Biochemist: The target is a carrier domain-containing protein from the Chryseobacterium group: MKISVFLEKLQEELEEKQTLNQETKLKDLENYDSISLLSVIAFVDENFNQQLDPDQFKNMETVSDLMSIIGLENFEDE

The starting 83-residue minibinder is: NNEEEERENESRELLRAIKEAVREAESEDELIERVFKVFKKFMPSEKAERLFRRLKKIIKKKDYGELIYYVIQYLRLKMIFDQ

Predicted starting complex, target first:
Amino acid sequence: MKISVFLEKLQEELEEKQTLNQETKLKDLENYDSISLLSVIAFVDENFNQQLDPDQFKNMETVSDLMSIIGLENFEDE
Amino acid sequence: NNEEEERENESRELLRAIKEAVREAESEDELIERVFKVFKKFMPSEKAERLFRRLKKIIKKKDYGELIYYVIQYLRLKMIFDQ
């Protein structure tokens, strides 16, 4: 998946009004709560067939950290 | 402490009610109604509507094991982040 497509889909999933980038801090999102994080788990399952564990969010600061957990091999530049 | 124990008790009650709804509902429409009523019992309406929107897609896929799985993940996230 292209990084730009991932960021657009993630923004839509989280219902965020602002564009996301790799440096975006998750705690700075408008809706940083357990329901939004559930949406991230479901999003990653649907798009990457991976089941994120809730405990993985404890040390996750940025969108880049999320991408690293998914695996950078799943992403393409541009 | 008493607040953490209360939150754990509420989580168990919510999960039990969802499992009961899955077992007893005779239609997709009935399941949808029961699940939404359970959420409204345990959280403010605005939060219940947000959570329900996410889980309704799973109910419509008729994967009720997946529904229970996502309810469990939500409850775990709640215990971690809603303190």
């Amino acid at each position: 998946m292209k990084i730009s497509v991932f960021l657009e889909k993630l923004q839509e999933e989280l219902e965020e009004k602002q564009t996301l980038n790799q440096e975006t801090k998750l705690k700075d999102l408008e809706n940083y709560d357990s329901i939004s994080l559930l949406s991230v788990i479901a999003f990653v399952d649907e798009n990457f067939n991976q089941q994120l564990d809730p405990d993985q969010f404890k040390n996750m600061e940025t969108v880049s950290d999320l991408m690293s957990i998914i695996g950078l091999e799943n992403f393409e530049d541009e | 402490n008493n607040e953490e124990e209360e939150r754990e008790n509420e989580s168990r009650e919510l999960l039990r009610a969802i499992k009961e709804a899955v077992r007893e509902a005779e239609s997709e429409d009935e399941l949808i109604e029961r699940v939404f009523k359970v959420f409204k019992k345990f959280m403010p309406s605005e939060k219940a509507e947000r959570l329900f929107r996410r889980l309704k897609k799973i109910i419509k896929k008729k994967d009720y094991g997946e529904l229970i799985y996502y309810v469990i993940q939500y409850l775990r996230l709640k215990m971690i982040f809603d303190q």

Where do they meet?

Structural biologist: Binder helices 3 and 4 cover the target's hydrophobic I35, L37, L38, I41, P54 and F57, bordered by acidic E15, D33, D45, D53 and D55. All structures and binding outcomes here are computed, not measured. Substituted residues are the binder's, and their partners the target's. The incumbent is the best design so far.

Biochemist: R54 rests against S39, while D82 has no steady partner. Is R54K/D82G positive, negative or null for affinity?

Structural biologist: Null, by prediction, so the start remains the incumbent. K54 keeps S39 and adds a salt bridge to E13, without evident benefit. G82 makes no lasting contact.

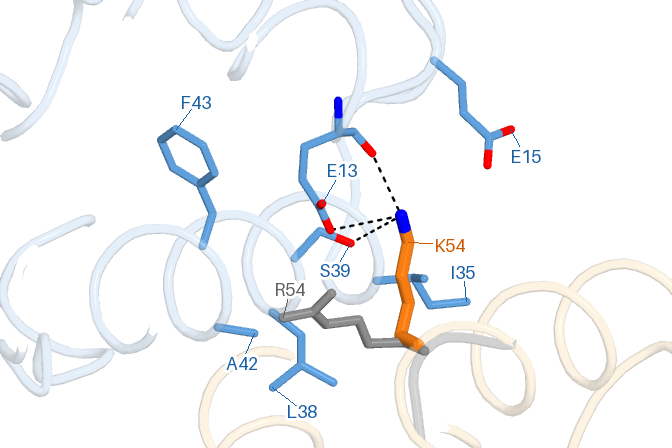
R54K near target E13 and S39, with the old side chain gray, the new orange and target residues blue. In every panel, a dashed line is a polar contact in that particular model; a bond that most other predictions lack is treated as absent in the text.

Biochemist: R50 pairs with D33, hydrogen-bonds to S36 and, like L51, touches I35. Would R50A/L51V make a poorer binder?

Structural biologist: Yes, far poorer in the model. V51 still reaches I35, but A50 loses every partner, making the missing arginine the likelier cause.

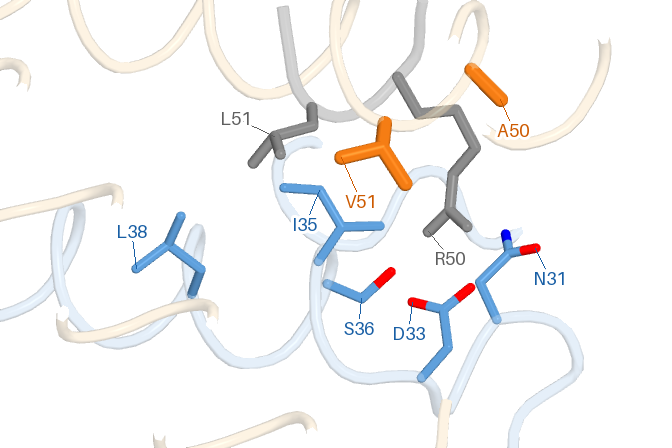
R50A/L51V near target D33, I35 and S36.

Biochemist: On helix 4, Y69 grazes Q51 and L52; Y70 covers L38 and A42 and hydrogen-bonds to D45. Does Y69W/Y70L bind more tightly or more loosely?

Structural biologist: More tightly, by prediction, and it becomes the incumbent. W69 lies against I41, D45 and Q51, while L70 keeps L38 and A42 without the hydrogen bond. Either better hydrophobic fit could be responsible.

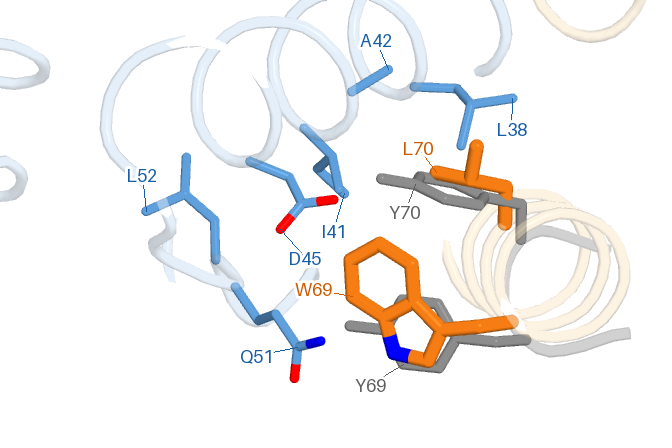
Y69W/Y70L near target L38, I41, A42, D45 and Q51.

Biochemist: R50 now also touches N31. L51 brushes I35 and L38, K57 brushes E13 and E46, and L70 covers L38 and A42. Does R50K/L51M/K57E/L70V hurt binding?

Structural biologist: Yes, the predicted harm is large. K50 leaves D33 for E15, M51 meets L38, E57 has no partner, and V70 loses A42. Lysine may not replace arginine's hydrogen bonding, though the causes are entangled.

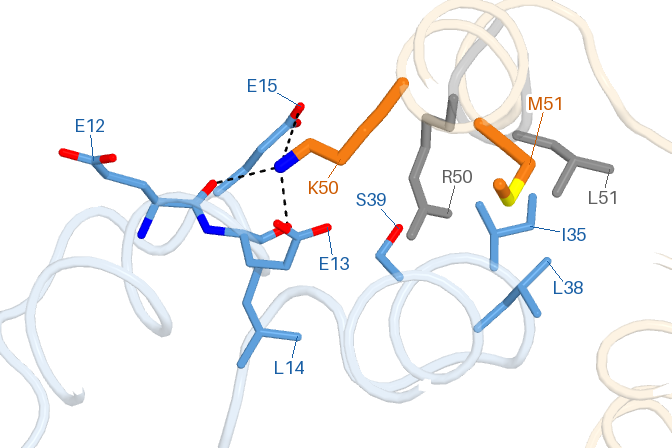
R50K/L51M near target E15, I35 and L38.

Biochemist: K47 touches I35, L51 skims I35 and L38, I80 contacts P54, D55 and K58, and D82 now hydrogen-bonds to S34. Does K47R/L51F/I80F/D82N undermine the incumbent?

Structural biologist: Yes, it is expected to bind less well. R47 takes D33, which binder R50 loses, suggesting competition. F51 meets L38, F80 trades P54 and D55 for L37, and N82 releases S34.

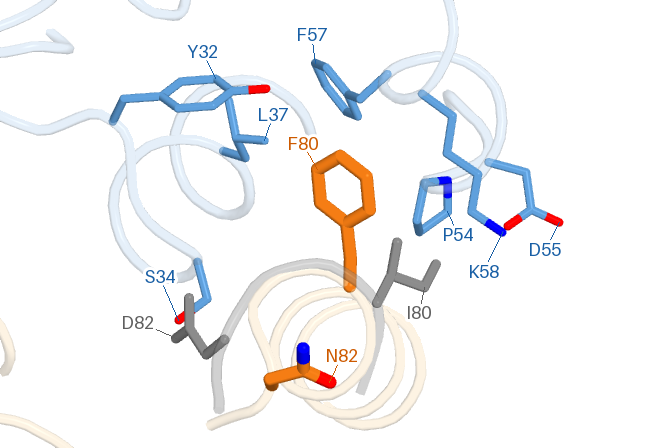
I80F/D82N near target S34, L37, P54 and K58.

Biochemist: Q73 and I80 lean on P54, F81 on L37, F57 and K58, and D82 bonds to S34. How do you rate Q73A/I80M/F81M/D82G?

Structural biologist: Null for predicted affinity, so the incumbent stays. A73 makes only glancing contact, M80 keeps isoleucine's partners, and M81 shifts toward Y32 while retaining L37. Binder Q83 takes over S34, perhaps compensating for G82.

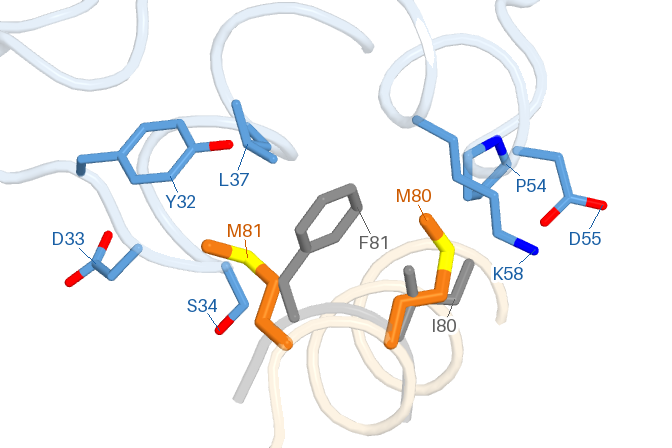
I80M/F81M near target Y32, L37, P54 and K58.

Biochemist: L77 nestles among S34, L37, L38, I41, P54 and F57; K78 just reaches S34. Suppose we have L77M/K78A. Is binding poorer?

Structural biologist: Yes, poorer as modelled. A78 still skims S34, but M77 loses L38. Branched leucine probably fills this hollow better.

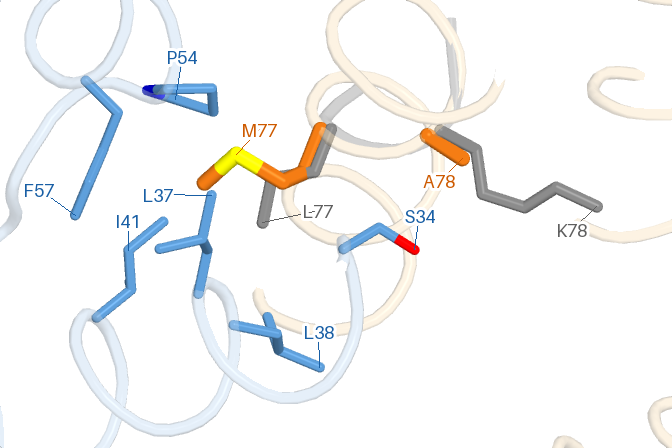
L77M/K78A near target S34, L37, L38 and F57.

Biochemist: L51 and L55 graze L38, E66 sits near like-charged D45, and W69 contacts I41, D45 and Q51. Is L51F/L55I/E66S/W69E tighter or looser?

Structural biologist: Much looser, the model says. F51 presses on I35, L38 and S39, but the other new residues find no steady partners. Replacing a ring with an acid near D45 may outweigh relieving E66's repulsion.

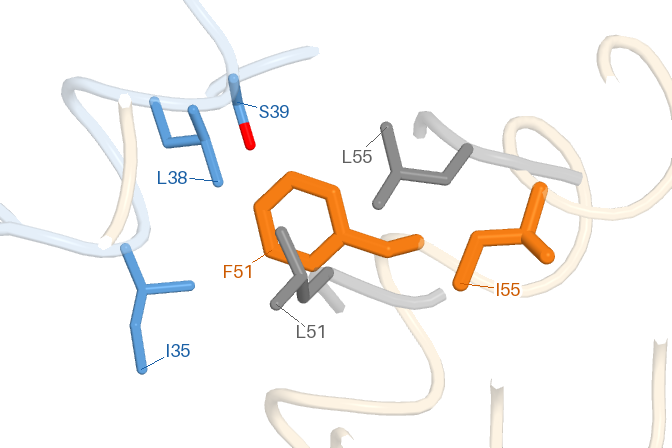
L51F/L55I near target I35, L38 and S39, with the old binder overlaid on the new pose.

Biochemist: L70 covers L38 and A42, and K78 hardly reaches S34. Does L70Q/K78E hurt?

Structural biologist: Yes, computed binding weakens. E78 gains a hydrogen bond to S34, but Q70 loses A42. A polar amide probably suits that nonpolar surface poorly.

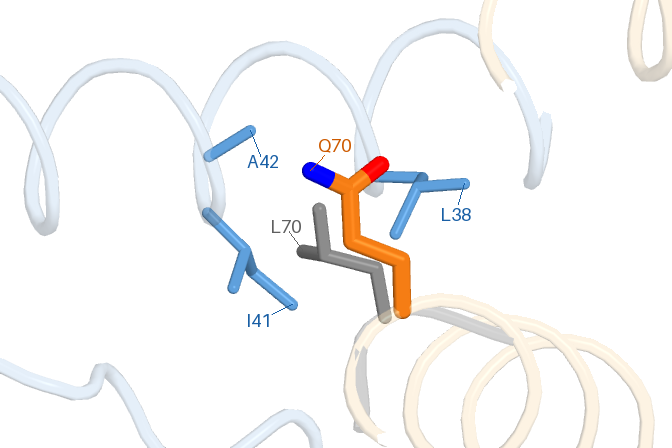
L70Q near target L38, I41 and A42.

Biochemist: Y74 spans S34, I35 and L38, and F81 contacts L37, F57 and K58. K57 brushes E13 and E46, and K78 brushes S34. Does K57H/Y74T/K78Y/F81I undermine the interface?

Structural biologist: Yes, severely, by prediction. T74 only skims L38, I81 shifts toward Y32, and H57 and Y78 contribute little contact. A similar shift was tolerated with M81, so I suspect the lost tyrosine.

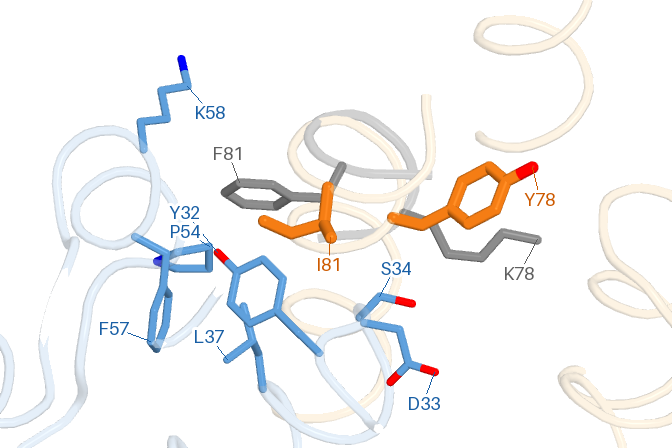
K78Y/F81I near target Y32, S34, L37 and F57.

Biochemist: R76 forms salt bridges with D53 and D55 and touches P54; F81 lies against L37, F57 and K58. Your rating for R76G/F81W?

Structural biologist: Strongly negative for predicted affinity. W81 keeps those partners and adds Y32, but G76 forfeits the salt bridges. That loss, with glycine's poor helix propensity, may explain it.

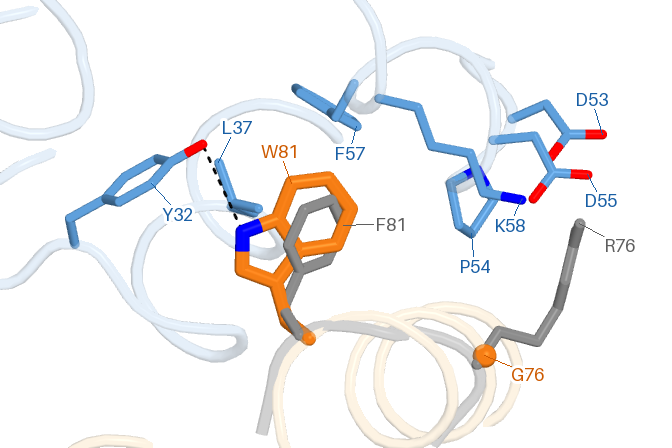
R76G/F81W near target Y32, D53, D55 and F57.

Biochemist: R54 engages E13, E15 and S39, and L77 fills the hydrophobic hollow. K57 and K78 only graze the target. Would R54Q/K57L/L77K/K78R be a poorer binder?

Structural biologist: Yes, far poorer by prediction, with no reliable binding arrangement to inspect. Burying lysine's charge at 77 is the most plausible cause.

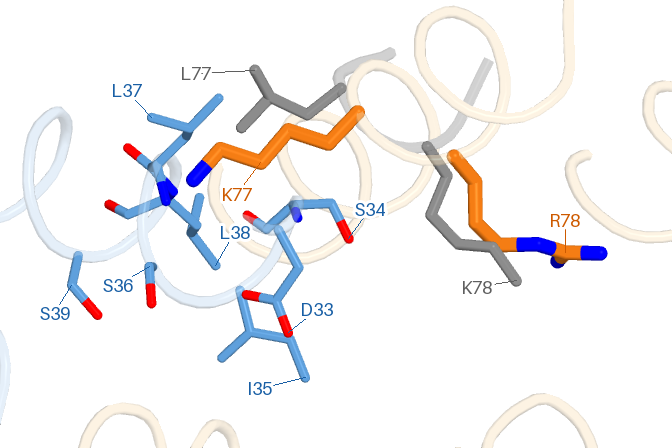
L77K/K78R near target S34, L37 and L38, with the variant overlaid on the earlier pose.

Biochemist: Q73 touches P54, and Y74 spans S34, I35 and L38. L51 and K57 make light contact. Does L51V/K57V/Q73A/Y74L bind more tightly or more loosely?

Structural biologist: Far more loosely, in the model. V51 meets I35 and L38, V57 and A73 touch little, and L74 loses I35. Binder R50 also leaves D33. A73 was tolerated earlier, so suspicion falls more on Y74L or L51V.

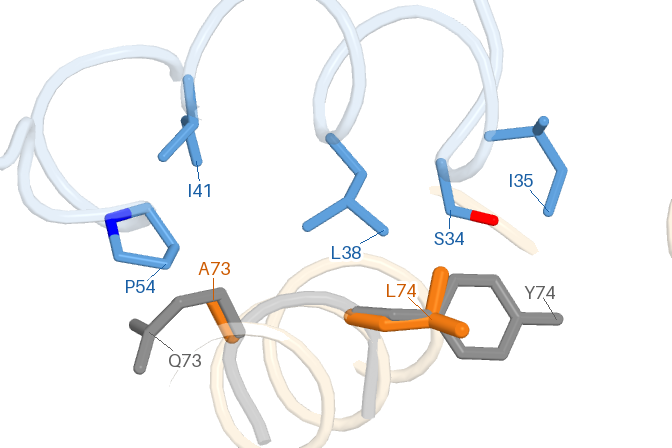
Q73A/Y74L near target S34, I35, L38 and P54.

Biochemist: Q73 rests on P54, and F81 on L37, F57 and K58. Does Q73W/F81Y hurt binding?

Structural biologist: Yes, badly, as computed. The binder's placement becomes uncertain, so contacts cannot explain it. Tryptophan might crowd P54, or tyrosine's hydroxyl might be buried.

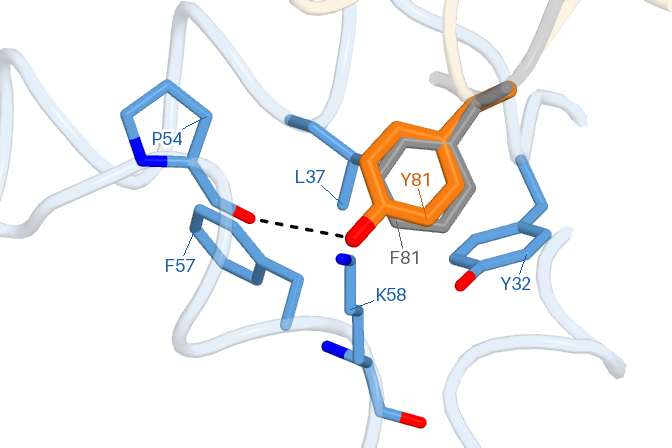
F81Y near target L37, F57 and K58.

Biochemist: R53 pairs with E15, and Y74 covers S34, I35 and L38. Does R53Y/Y74S undermine the incumbent?

Structural biologist: Yes, predicted binding falls sharply, and no trustworthy complex emerges. Losing either the salt bridge or the broad ring at 74 could be responsible.

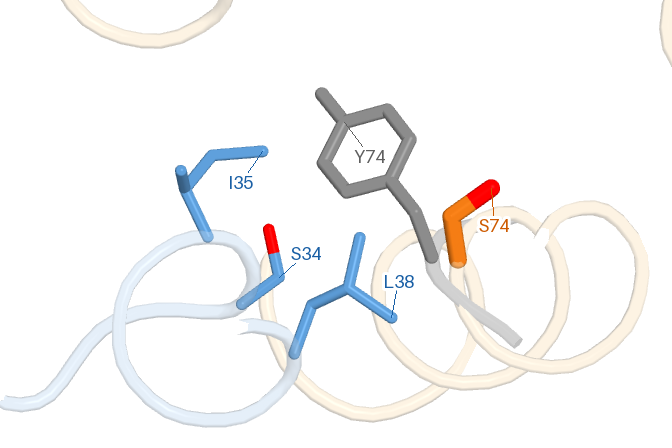
Y74S near target S34, I35 and L38.

Biochemist: N1 and Q83 lack steady partners, R54 engages E13, E15 and S39, and W69 contacts I41, D45 and Q51. Is N1S/R54A/W69Y/Q83D positive, negative or null?

Structural biologist: Positive for predicted affinity, making it the incumbent. S1 stays free, A54 skims S39 and A42, and Y69 retains only Q51. D83 hydrogen-bonds to S34's side chain and backbone, replacing binder D82, while binder L55 settles onto L38. These gains may outweigh the losses, though no substitution is isolated.

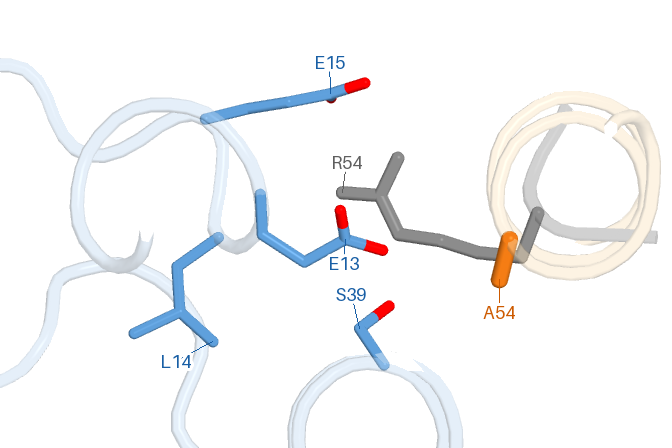
R54A near target E13, E15 and S39.

Biochemist: R50 contacts N31, D33, I35 and S36, and E66 remains near D45. With R50N/E66L, is the binder poorer?

Structural biologist: Yes, much poorer in the prediction. N50 keeps only I35, and L66 scarcely meets D45. Removing the repulsion apparently cannot offset losing arginine's salt bridge and hydrogen bond.

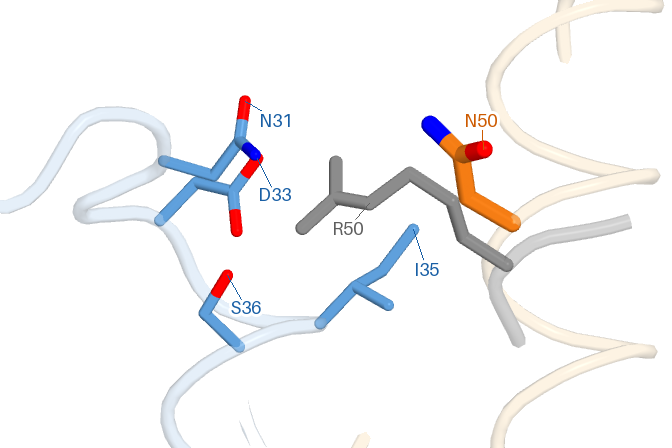
R50N near target N31, D33, I35 and S36.

Biochemist: Which design is best overall?

Structural biologist: The one carrying N1S/R54A/Y70L/Q83D, with Y69 restored. It is predicted to bind far better than the start, with a confidently modelled interface: SNEEEERENESRELLRAIKEAVREAESEDELIERVFKVFKKFMPSEKAERLFRALKKIIKKKDYGELIYLVIQYLRLKMIFDD

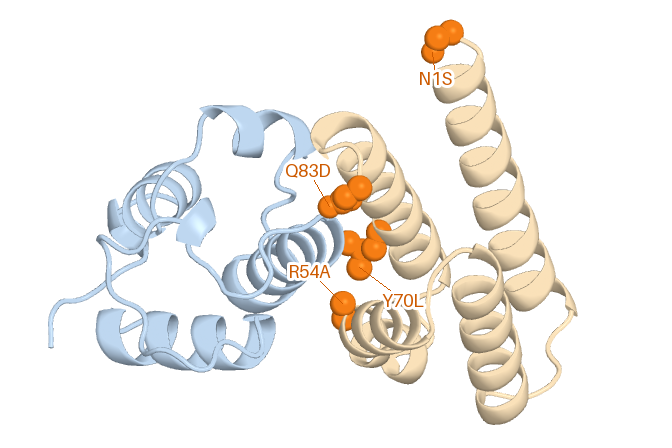
The final complex, target pale blue and binder pale orange, with side chains differing from the start as orange spheres.

Biochemist: What does this target want from a binder?

Structural biologist: The predictions favor a hydrophobic core on binder helix 4: leucine at 77 in the central hollow, tyrosine at 74 across target I35 and L38, and leucine at 70 over L38 and A42. Binder 69 suits an aromatic ring, while 80 and 81 suit isoleucine and phenylalanine or tolerate methionines.

Around that core, they favor binder R50 facing target D33, R76 facing D53 and D55, probably R53 facing E15, and a tail residue such as D83 hydrogen-bonding to S34. Binder 54 need not be charged.

Since every variant combines substitutions, these assignments are inferences. They argue against replacing R50 or R76, shrinking Y74, putting polar or charged side chains at 70 or 77, and enlarging 73 and 81 together.